Biochemist: What surface does this nanobody cover on its target, the DUF1844 domain-containing protein from Verrucomicrobiota?

The target sequence: MAEVQKDTIGSREDTLRFLDLVGLFSTQGMMALGKLANPATGKAEKNLAAAQLFIDMLDMLERKTRNNLTADEAKVLRSALTDLRLMFVEESKASTEPSKSEAQETGTNETKVRFQKKYD

The starting binder: DVQLVESGGGLVQAGGSLRLSCAASGFPSGLSGMYWGRQAPGKGREWVSGINVDLGVTAYASSVKGRFTISRDNAKNTLYLQMNNLKPEDTALYYCVKGFFPPRRDIEILEKYGYWGQGTQVTVSS

Predicted starting complex, target first:
Amino acid sequence: MAEVQKDTIGSREDTLRFLDLVGLFSTQGMMALGKLANPATGKAEKNLAAAQLFIDMLDMLERKTRNNLTADEAKVLRSALTDLRLMFVEESKASTEPSKSEAQETGTNETKVRFQKKYD
Amino acid sequence: DVQLVESGGGLVQAGGSLRLSCAASGFPSGLSGMYWGRQAPGKGREWVSGINVDLGVTAYASSVKGRFTISRDNAKNTLYLQMNNLKPEDTALYYCVKGFFPPRRDIEILEKYGYWGQGTQVTVSS
């Protein structure tokens, strides 16, 4: 009785909302990787810190939902992560080759208030 | 109770234009994807164009990019597809679809979980 309720109630609607959540974060990740134009500016601009944030959020989602996803949910989430990770590596190579030591971190005050703003 | 009502289809000569409309109501909150799909005679459904209504991001199938423009009105009740430079291969039943905005345009997943209208016929004569 209770197991039937747990298996069937909200399953399809929950899947739809889960897929929408994955799509929302994936789209923002792709915008941050410069793969989609920002509708407000009309330009595709790269922000690797923001891209990493969206990848990390999806990665956290995968870990916290492990063994609780339908096949369709798992497929979509895994595909999104695979695509974003490949694009991230590709864009990171294009950005980081010339400078290895530019990212010196000394400030302690700015992490308190803004934590870098996460945009380029 | 979800409703999607397409209109604006018709017969047009190759090179012509049509504007499709879709009135949408009754949707669960939080769904960010709206799309146009189409089905040519004897073929499977195909994704044509989509918009993420929360982010404003648009996307197009390569076969229609540059010719079709997806948009919404400010009230967010109506989805449009402006179709220019129409070709005979654009002949299809065009569907309005509400759902999620996937990172890949997986028509099989969208068919399973999207809400589809009844469609409006577009016929392009040569």
């Amino acid at each position: 009785m209770a197991e039937v309720q747990k298996d069937t109630i909200g399953s399809r609607e929950d899947t739809l909302r889960f897929l929408d959540l994955v799509g929302l974060f994936s789209t923002q990740g792709m915008m941050a990787l410069g793969k989609l134009a920002n509708p407000a500016t009309g330009k595709a601009e790269k922000n690797l810190a923001a891209a990493q944030l969206f990848i990390d959020m999806l990665d956290m989602l995968e870990r916290k939902t492990r063994n609780n996803l339908t096949a369709d949910e798992a497929k979509v989430l895994r595909s999104a992560l695979t695509d974003l990770r490949l694009m991230f590596v590709e864009e990171s190579k294009a950005s980081t080759e010339p400078s290895k030591s530019e990212a010196q971190e000394t400030g302690t005050n700015e992490t308190k208030v803004r934590f870098q703003k996460k945009y380029d | 109770d979800v409703q999607l009502v397409e209109s604006g289809g018709g017969l047009v000569q190759a090179g012509g234009s049509l504007r499709l409309s879709c009135a949408a109501s009754g949707f669960p909150s939080g769904l960010s994807g709206m799309y146009w799909g189409r089905q040519a005679p004897g073929k499977g459904r195909e994704w044509v164009s989509g918009i993420n209504v929360d982010l404003g991001v648009t996307a197009y199938a390569s076969s229609v990019k540059g010719r079709f423009t997806i948009s919404r009105d400010n009230a967010k009740n109506t989805l449009y597809l402006q179709m220019n430079n129409l070709k005979p291969e654009d002949t299809a039943l065009y569907y309005c679809v509400k759902g999620f905005f996937p990172p890949r345009r997986d028509i099989e997943i969208l068919e399973k979980y999207g809400y589809w209208g009844q469609g409006t016929q577009v016929t392009v004569s040569s």

Structural biologist: It covers a mostly helical surface where hydrophobic and charged residues mix. Numbering runs sequentially along each chain, without an antibody scheme. The binder's CDR1 loop meets target L16, R17 and D20, while CDR2 lies over target L24, T27, M31 and the loop residue P39. CDR3 reaches from target L16 and L19 across to D72, K75 and D83. All structures and binding effects here are predictions, not measurements.

Biochemist: Each trial modifies the template, the best design so far. Is S32P+Y113D neutral as far as binding goes?

Structural biologist: No, it is predicted to be highly detrimental. In the starting binder, S32 hydrogen-bonds to target D20, and Y113 rests on target T15, L16 and L19 while hydrogen-bonding to D72. The variant cannot be placed reliably, so its contacts are unknown. Proline lacks serine's hydrogen-bond donors, and aspartate could repel target D72, so either may be responsible. The starting design remains the template.

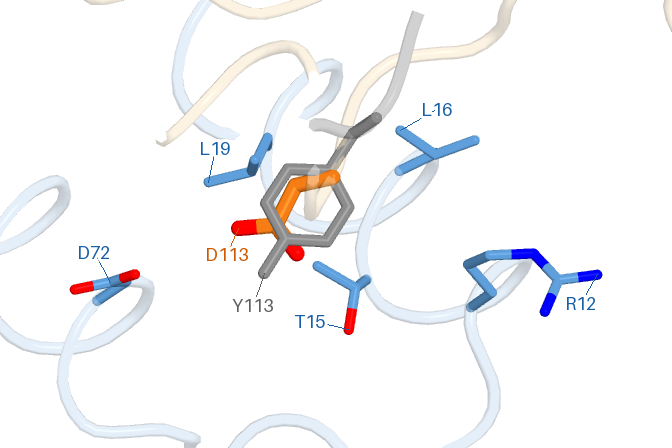
Y113D beside target T15, L16, L19 and D72, with the old side chain gray, the new one orange and target residues blue. In every panel, a dashed line is a polar contact in that particular model; the text goes by what most predictions agree on, which may be fewer bonds.

Biochemist: Which direction does binding move with F100P+P102F?

Structural biologist: Upward, in the prediction. Within CDR3, proline at 100 retains contact with target L19 and D20 and adds L16. Position 102, previously without a steady partner, now lays a phenylalanine against target L19, G23 and V76. Binder F101 also gains a backbone hydrogen bond to target D20. Plausibly the proline shapes the loop while the ring covers a hydrophobic patch. Both changes enter the template.

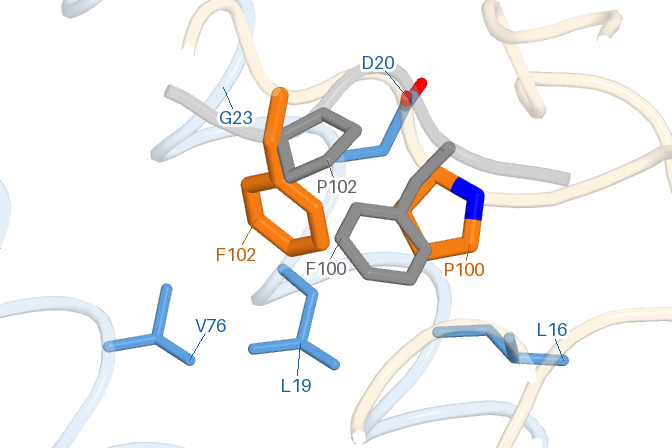
F100P+P102F with target L16, L19, D20, G23 and V76.

Biochemist: Would you classify binding with A59F+G99Y as increased, decreased or unchanged?

Structural biologist: Decreased, as modelled. CDR2 position 59 has no stable contact either way. In CDR3, G99 only grazes target D20, whereas tyrosine reaches L16. The binder shifts, however, and its F101 loses the backbone bond to target D20, suggesting that the added bulk displaces the loop. Neither change is kept.

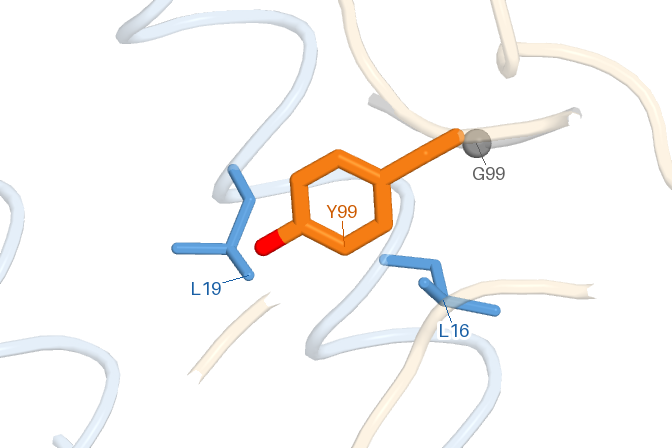
G99Y with target L16 and L19.

Biochemist: Explain what L55I+F101L does to binding.

Structural biologist: It impairs predicted binding. In CDR2, L55 sits against target L24 and T27, but isoleucine only brushes Q28, M31 and P39. Binder L101 keeps the backbone bond to target D20 and adds contact with G23 and L24, while binder F102 leaves target V76. Isoleucine branches nearer the backbone and may fit less well, though the trial cannot separate the changes. The template stands.

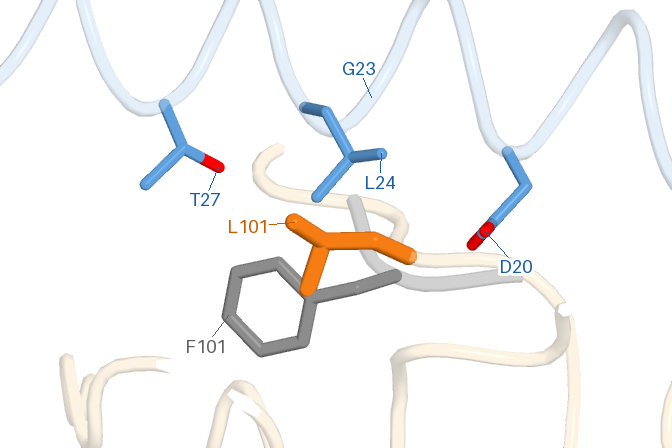
F101L with target D20, G23, L24 and T27.

Biochemist: Is L31H+K112H bad news for binding?

Structural biologist: Yes, the prediction is worse. In CDR1, histidine preserves leucine's contact with target L16 and adds a hydrogen bond to E13. In CDR3, position 112 exchanges its salt bridge with target D72 for a backbone hydrogen bond to R12. Mostly uncharged histidine may be a poor substitute for lysine there. Both changes are dropped.

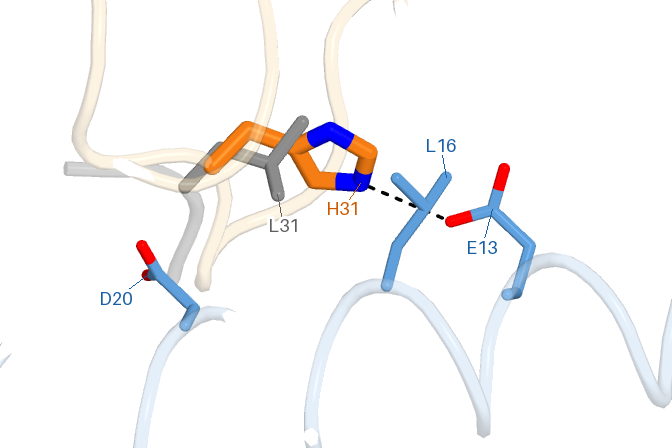
L31H with target E13, L16 and D20.

Biochemist: Is L31R+N52H+E108D neutral for binding?

Structural biologist: No, it is predicted to be beneficial. Binder R31 trades leucine's packing on target L16 for a salt bridge with E13. In CDR2, position 52 gains a glancing contact with target L24, while CDR3 position 108 loses one with K75. The binder shifts, its S29 hydrogen-bonding to target R17 and its D106 pairing with target K75. Better charge pairing is a reasonable explanation, but no change is isolated. All three join the template.

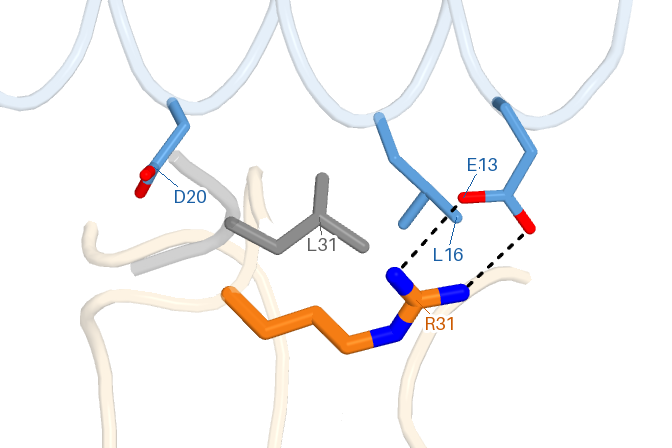
L31R with target E13, L16 and D20.

Biochemist: Which way does binding go with I109W+E111D+Y113R?

Structural biologist: Predicted binding stays about flat. In CDR3, position 109 moves from target D72 and V76 to L19 and V76, and 111 remains unengaged. Arginine at 113 still lies along target L16 and L19, replacing tyrosine's hydrogen bond to D72 with a salt bridge. Binder D106 and K112 lose their own salt bridges, so gains and losses may cancel. The template is unchanged.

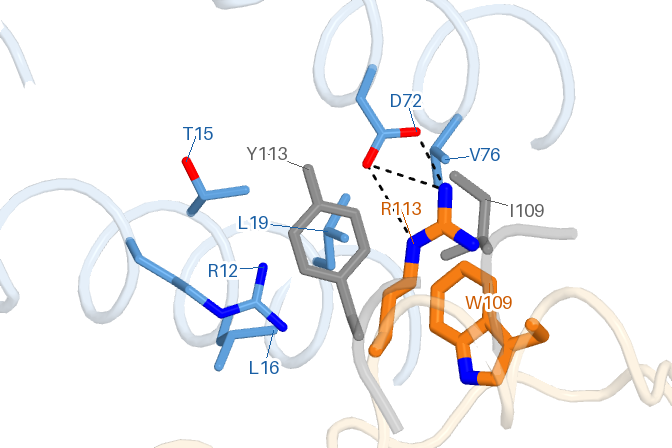
I109W+Y113R with target L16, L19, D72 and V76.

Biochemist: Classify binding with G56F+P100M: increased, decreased or unchanged?

Structural biologist: Greatly decreased, by the prediction. In CDR2, phenylalanine presses on target P39, which glycine only skims. Methionine at 100 loses proline's contact with target L16, and binder S29 loses its bond to target R17. Glycine allows unusual backbone angles and proline restricts them, so either replacement could disturb a loop's shape. Neither is retained.

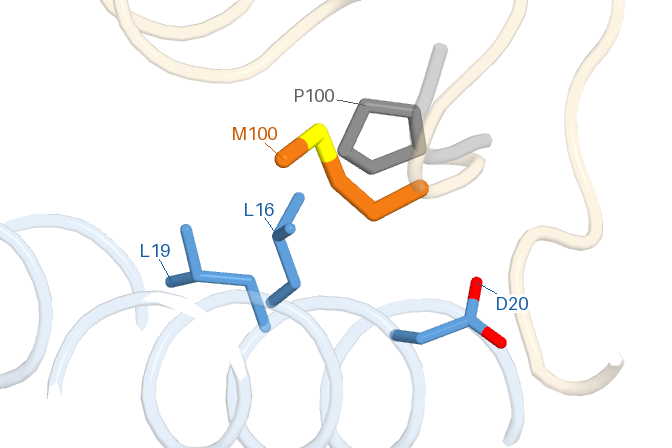
P100M with target L16, L19 and D20.

Biochemist: What does S32N+P100G do to binding?

Structural biologist: It severely impairs modelled binding. Binder N32 keeps the backbone bond to target D20 but loses serine's other hydrogen bond to it. Glycine at 100 leaves target L16 and scarcely reaches L19 and D20. The binder shifts, and its F101 also loses its bond to target D20. A longer side chain and a looser loop may together unravel that network. The template stays.

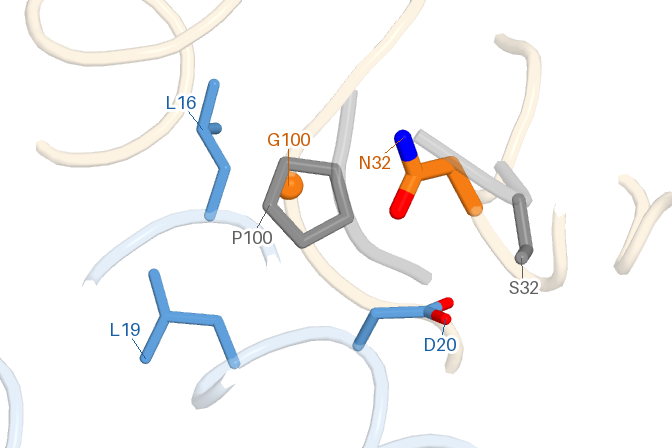
S32N+P100G with target L16, L19 and D20.

Biochemist: Does L55Y+P100F spell bad news for binding?

Structural biologist: Yes, very bad news in the prediction. Tyrosine at 55 holds target L24 but loses T27, and phenylalanine at 100 gives up target L16. The binder moves, its S32 losing both bonds to target D20 and its S29 the bond to target R17. The larger rings may push CDR1 out of register. Both are discarded.

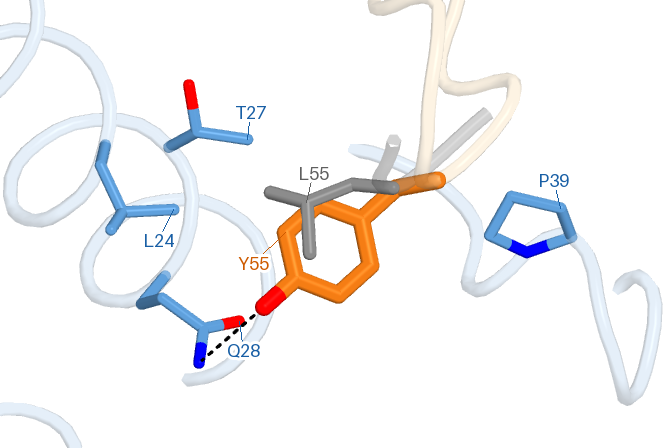
L55Y with target L24, T27, Q28 and P39.

Biochemist: Is G30N+G56I a neutral pair of changes?

Structural biologist: No, it is computed to be strongly detrimental. Both glycines touch the target only lightly, whereas N30 in CDR1 leans on target R17 and I56 on target P39. Yet the binder shifts and its S29 loses the bond to target R17. These positions may need glycine's small size or flexibility more than extra contact. The template holds.

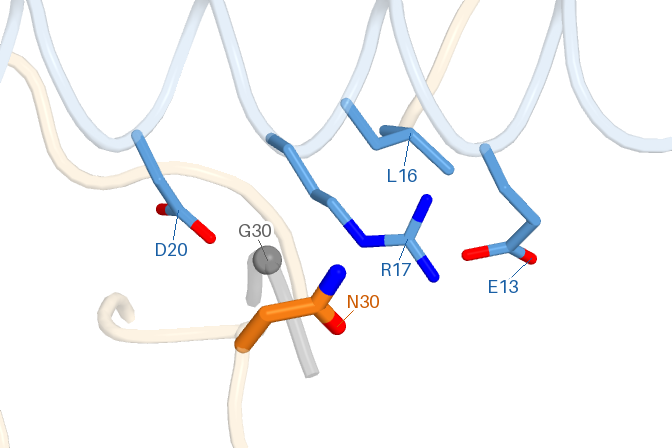
G30N with target E13, L16, R17 and D20.

Biochemist: In which direction does I107N+K112Y move binding?

Structural biologist: Essentially nowhere, as predicted. CDR3 position 107 has no lasting contact before or after. Tyrosine at 112 keeps the backbone bond to target R12 but loses the salt bridge to D72, and binder D106 parts from target K75. Those bridges appear dispensable in this setting. Neither change is carried forward.

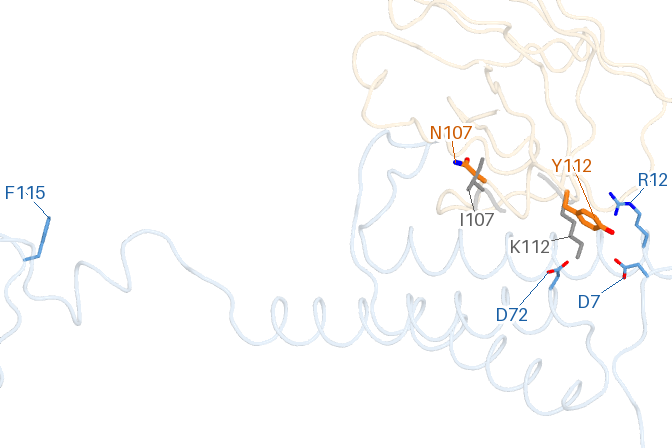
I107N+K112Y with target R12 and D72.

Biochemist: With P100F+R104P, is binding increased, decreased or unchanged?

Structural biologist: Predicted binding is sharply decreased. Position 100 again loses target L16, and proline at 104 removes a CDR3 salt bridge to target D83. Binder R105 takes over that pairing, but binder F102 comes off target L19. This suggests a rearranged loop that a replacement salt bridge cannot rescue. The template is retained.

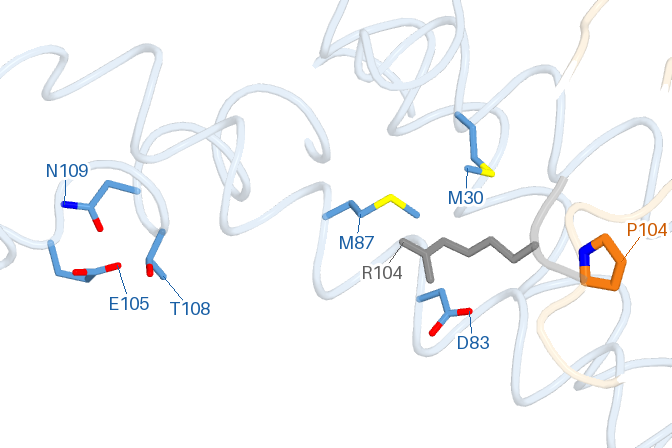
R104P with target M30, D83 and M87.

Biochemist: Explain how S29D+D106S affects binding.

Structural biologist: It leaves predicted binding about the same. Aspartate at 29 turns a hydrogen bond with target R17 into a salt bridge, while serine at 106 gives up the bridge to target K75. One charge pair may offset the other, or both may matter little. The template does not change.

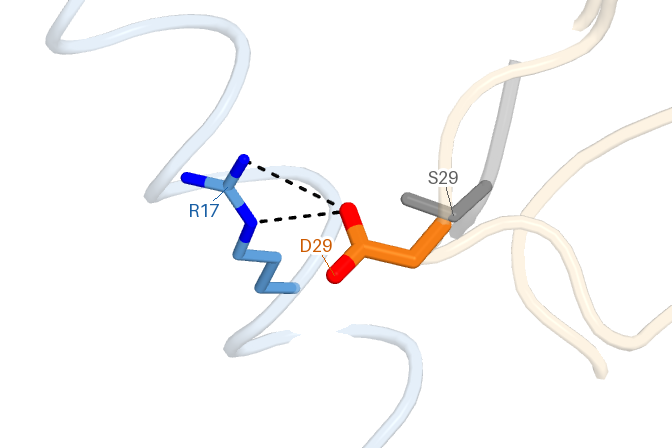
S29D with target R17.

Biochemist: Is G56V+T58I+D108K bad news for binding?

Structural biologist: Yes, modelled binding falls. Valine at 56 sits more closely on target P39 than glycine does, isoleucine at 58 newly grazes target L36, and 108 stays unengaged. The binder shifts and its P103 loses target T27. Replacing the glycine is again a suspect, though the contacts do not settle it. None is kept.

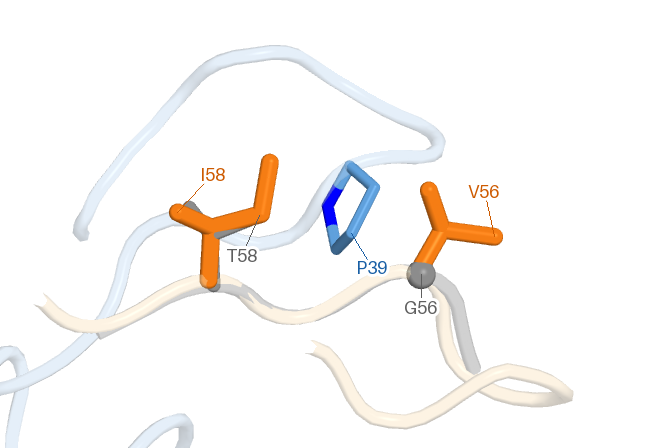
G56V+T58I with target P39.

Biochemist: As far as binding goes, is S29Y+P103R neutral?

Structural biologist: No, the predicted effect is detrimental. Tyrosine at 29 loses the hydrogen bond to target R17 and merely brushes E13. Binder P103 rests against target S26, T27 and M30, whereas arginine keeps only M30 and forms a salt bridge with D83. That bridge apparently fails to repay the combined losses. The template stands.

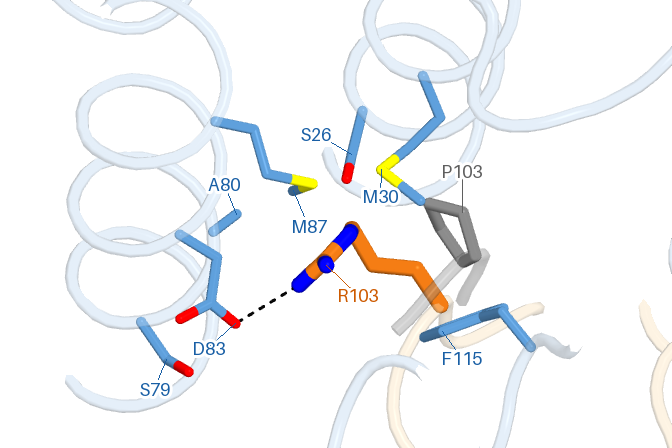
P103R with target S26, M30 and D83.

Biochemist: Where does binding move with G56T+K112V?

Structural biologist: Downward, in the prediction. Threonine at 56, like glycine, hardly meets target P39. Valine at 112 loses both the backbone bond to target R12 and the bridge to D72, and binder D106 loses target K75. Since the tyrosine variant tolerates losing both bridges, the backbone bond or the glycine seems the likelier cost. Neither change is adopted.

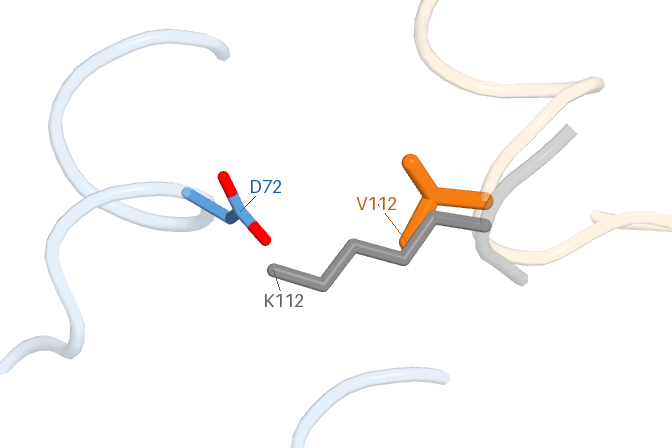
K112V with target D72.

Biochemist: Classify binding with P103N+R105V as increased, decreased or unchanged.

Structural biologist: Increased, as computed. Asparagine at 103 preserves proline's packing against target T27 and M30 and adds hydrogen bonds to S26 and T27. Position 105 has no steady partner either way. The binder shifts, shedding contacts between its V57 and target M31 and between its I109 and target V76. An amide plausibly suits the two target hydroxyls, although R105V may contribute indirectly. Both enter the template.

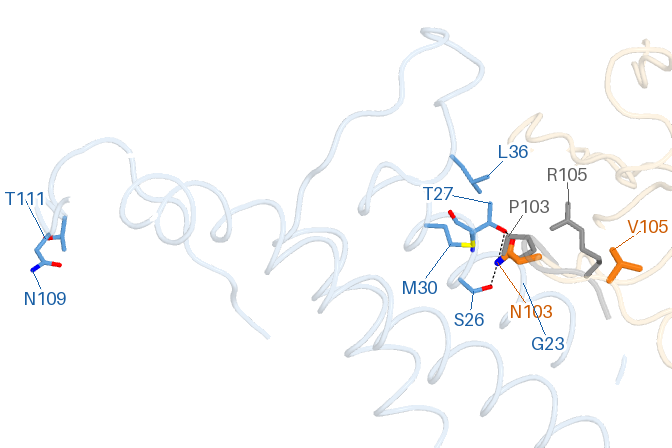
P103N+R105V with target S26, T27 and M30.

Biochemist: Which design is best overall?

Structural biologist: The one carrying L31R+N52H+F100P+P102F+P103N+R105V+E108D. It is predicted to bind far better than the start, and its interface is modelled with confidence.

Its sequence: DVQLVESGGGLVQAGGSLRLSCAASGFPSGRSGMYWGRQAPGKGREWVSGIHVDLGVTAYASSVKGRFTISRDNAKNTLYLQMNNLKPEDTALYYCVKGPFFNRVDIDILEKYGYWGQGTQVTVSS

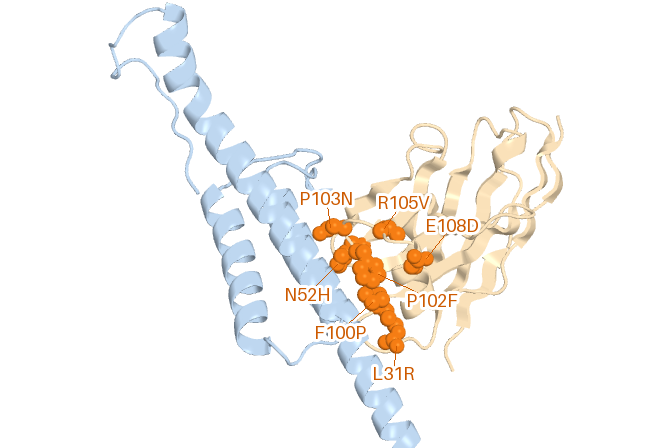
The final complex, with the target pale blue, the binder pale orange and side chains that differ from the start as orange spheres.

Biochemist: What does this target want from a binder?

Structural biologist: The predictions favor hydrogen bonds around target D20, supplied by a small serine at binder position 32 and by backbone bonds involving 31, 32 and 101. Beside these, they favor hydrophobic cover: binder P100 and Y113 over target L16 and L19, an aromatic F102 between target L19 and V76, and a leucine at 55 on target L24 and T27.

Around that center, they favor matched polar partners, with binder R31 at target E13, binder N103 at target S26 and T27, and binder R104 at target D83. Serine or aspartate at binder 29 can serve target R17, and arginine can stand in at binder 113 in the combination tried. The salt bridges from binder D106 and K112 look more negotiable.

The predictions argue against replacing binder S32, L55, G56 or P100, since every such variant fares worse. On thinner evidence, they also discourage enlarging binder G30 or G99, or placing an acid at 113 beside target D72. Because the changes come in groups, these preferences are inferences, but added bulk repeatedly fails to pay when it disturbs the hydrogen bonds to target R17 and D20.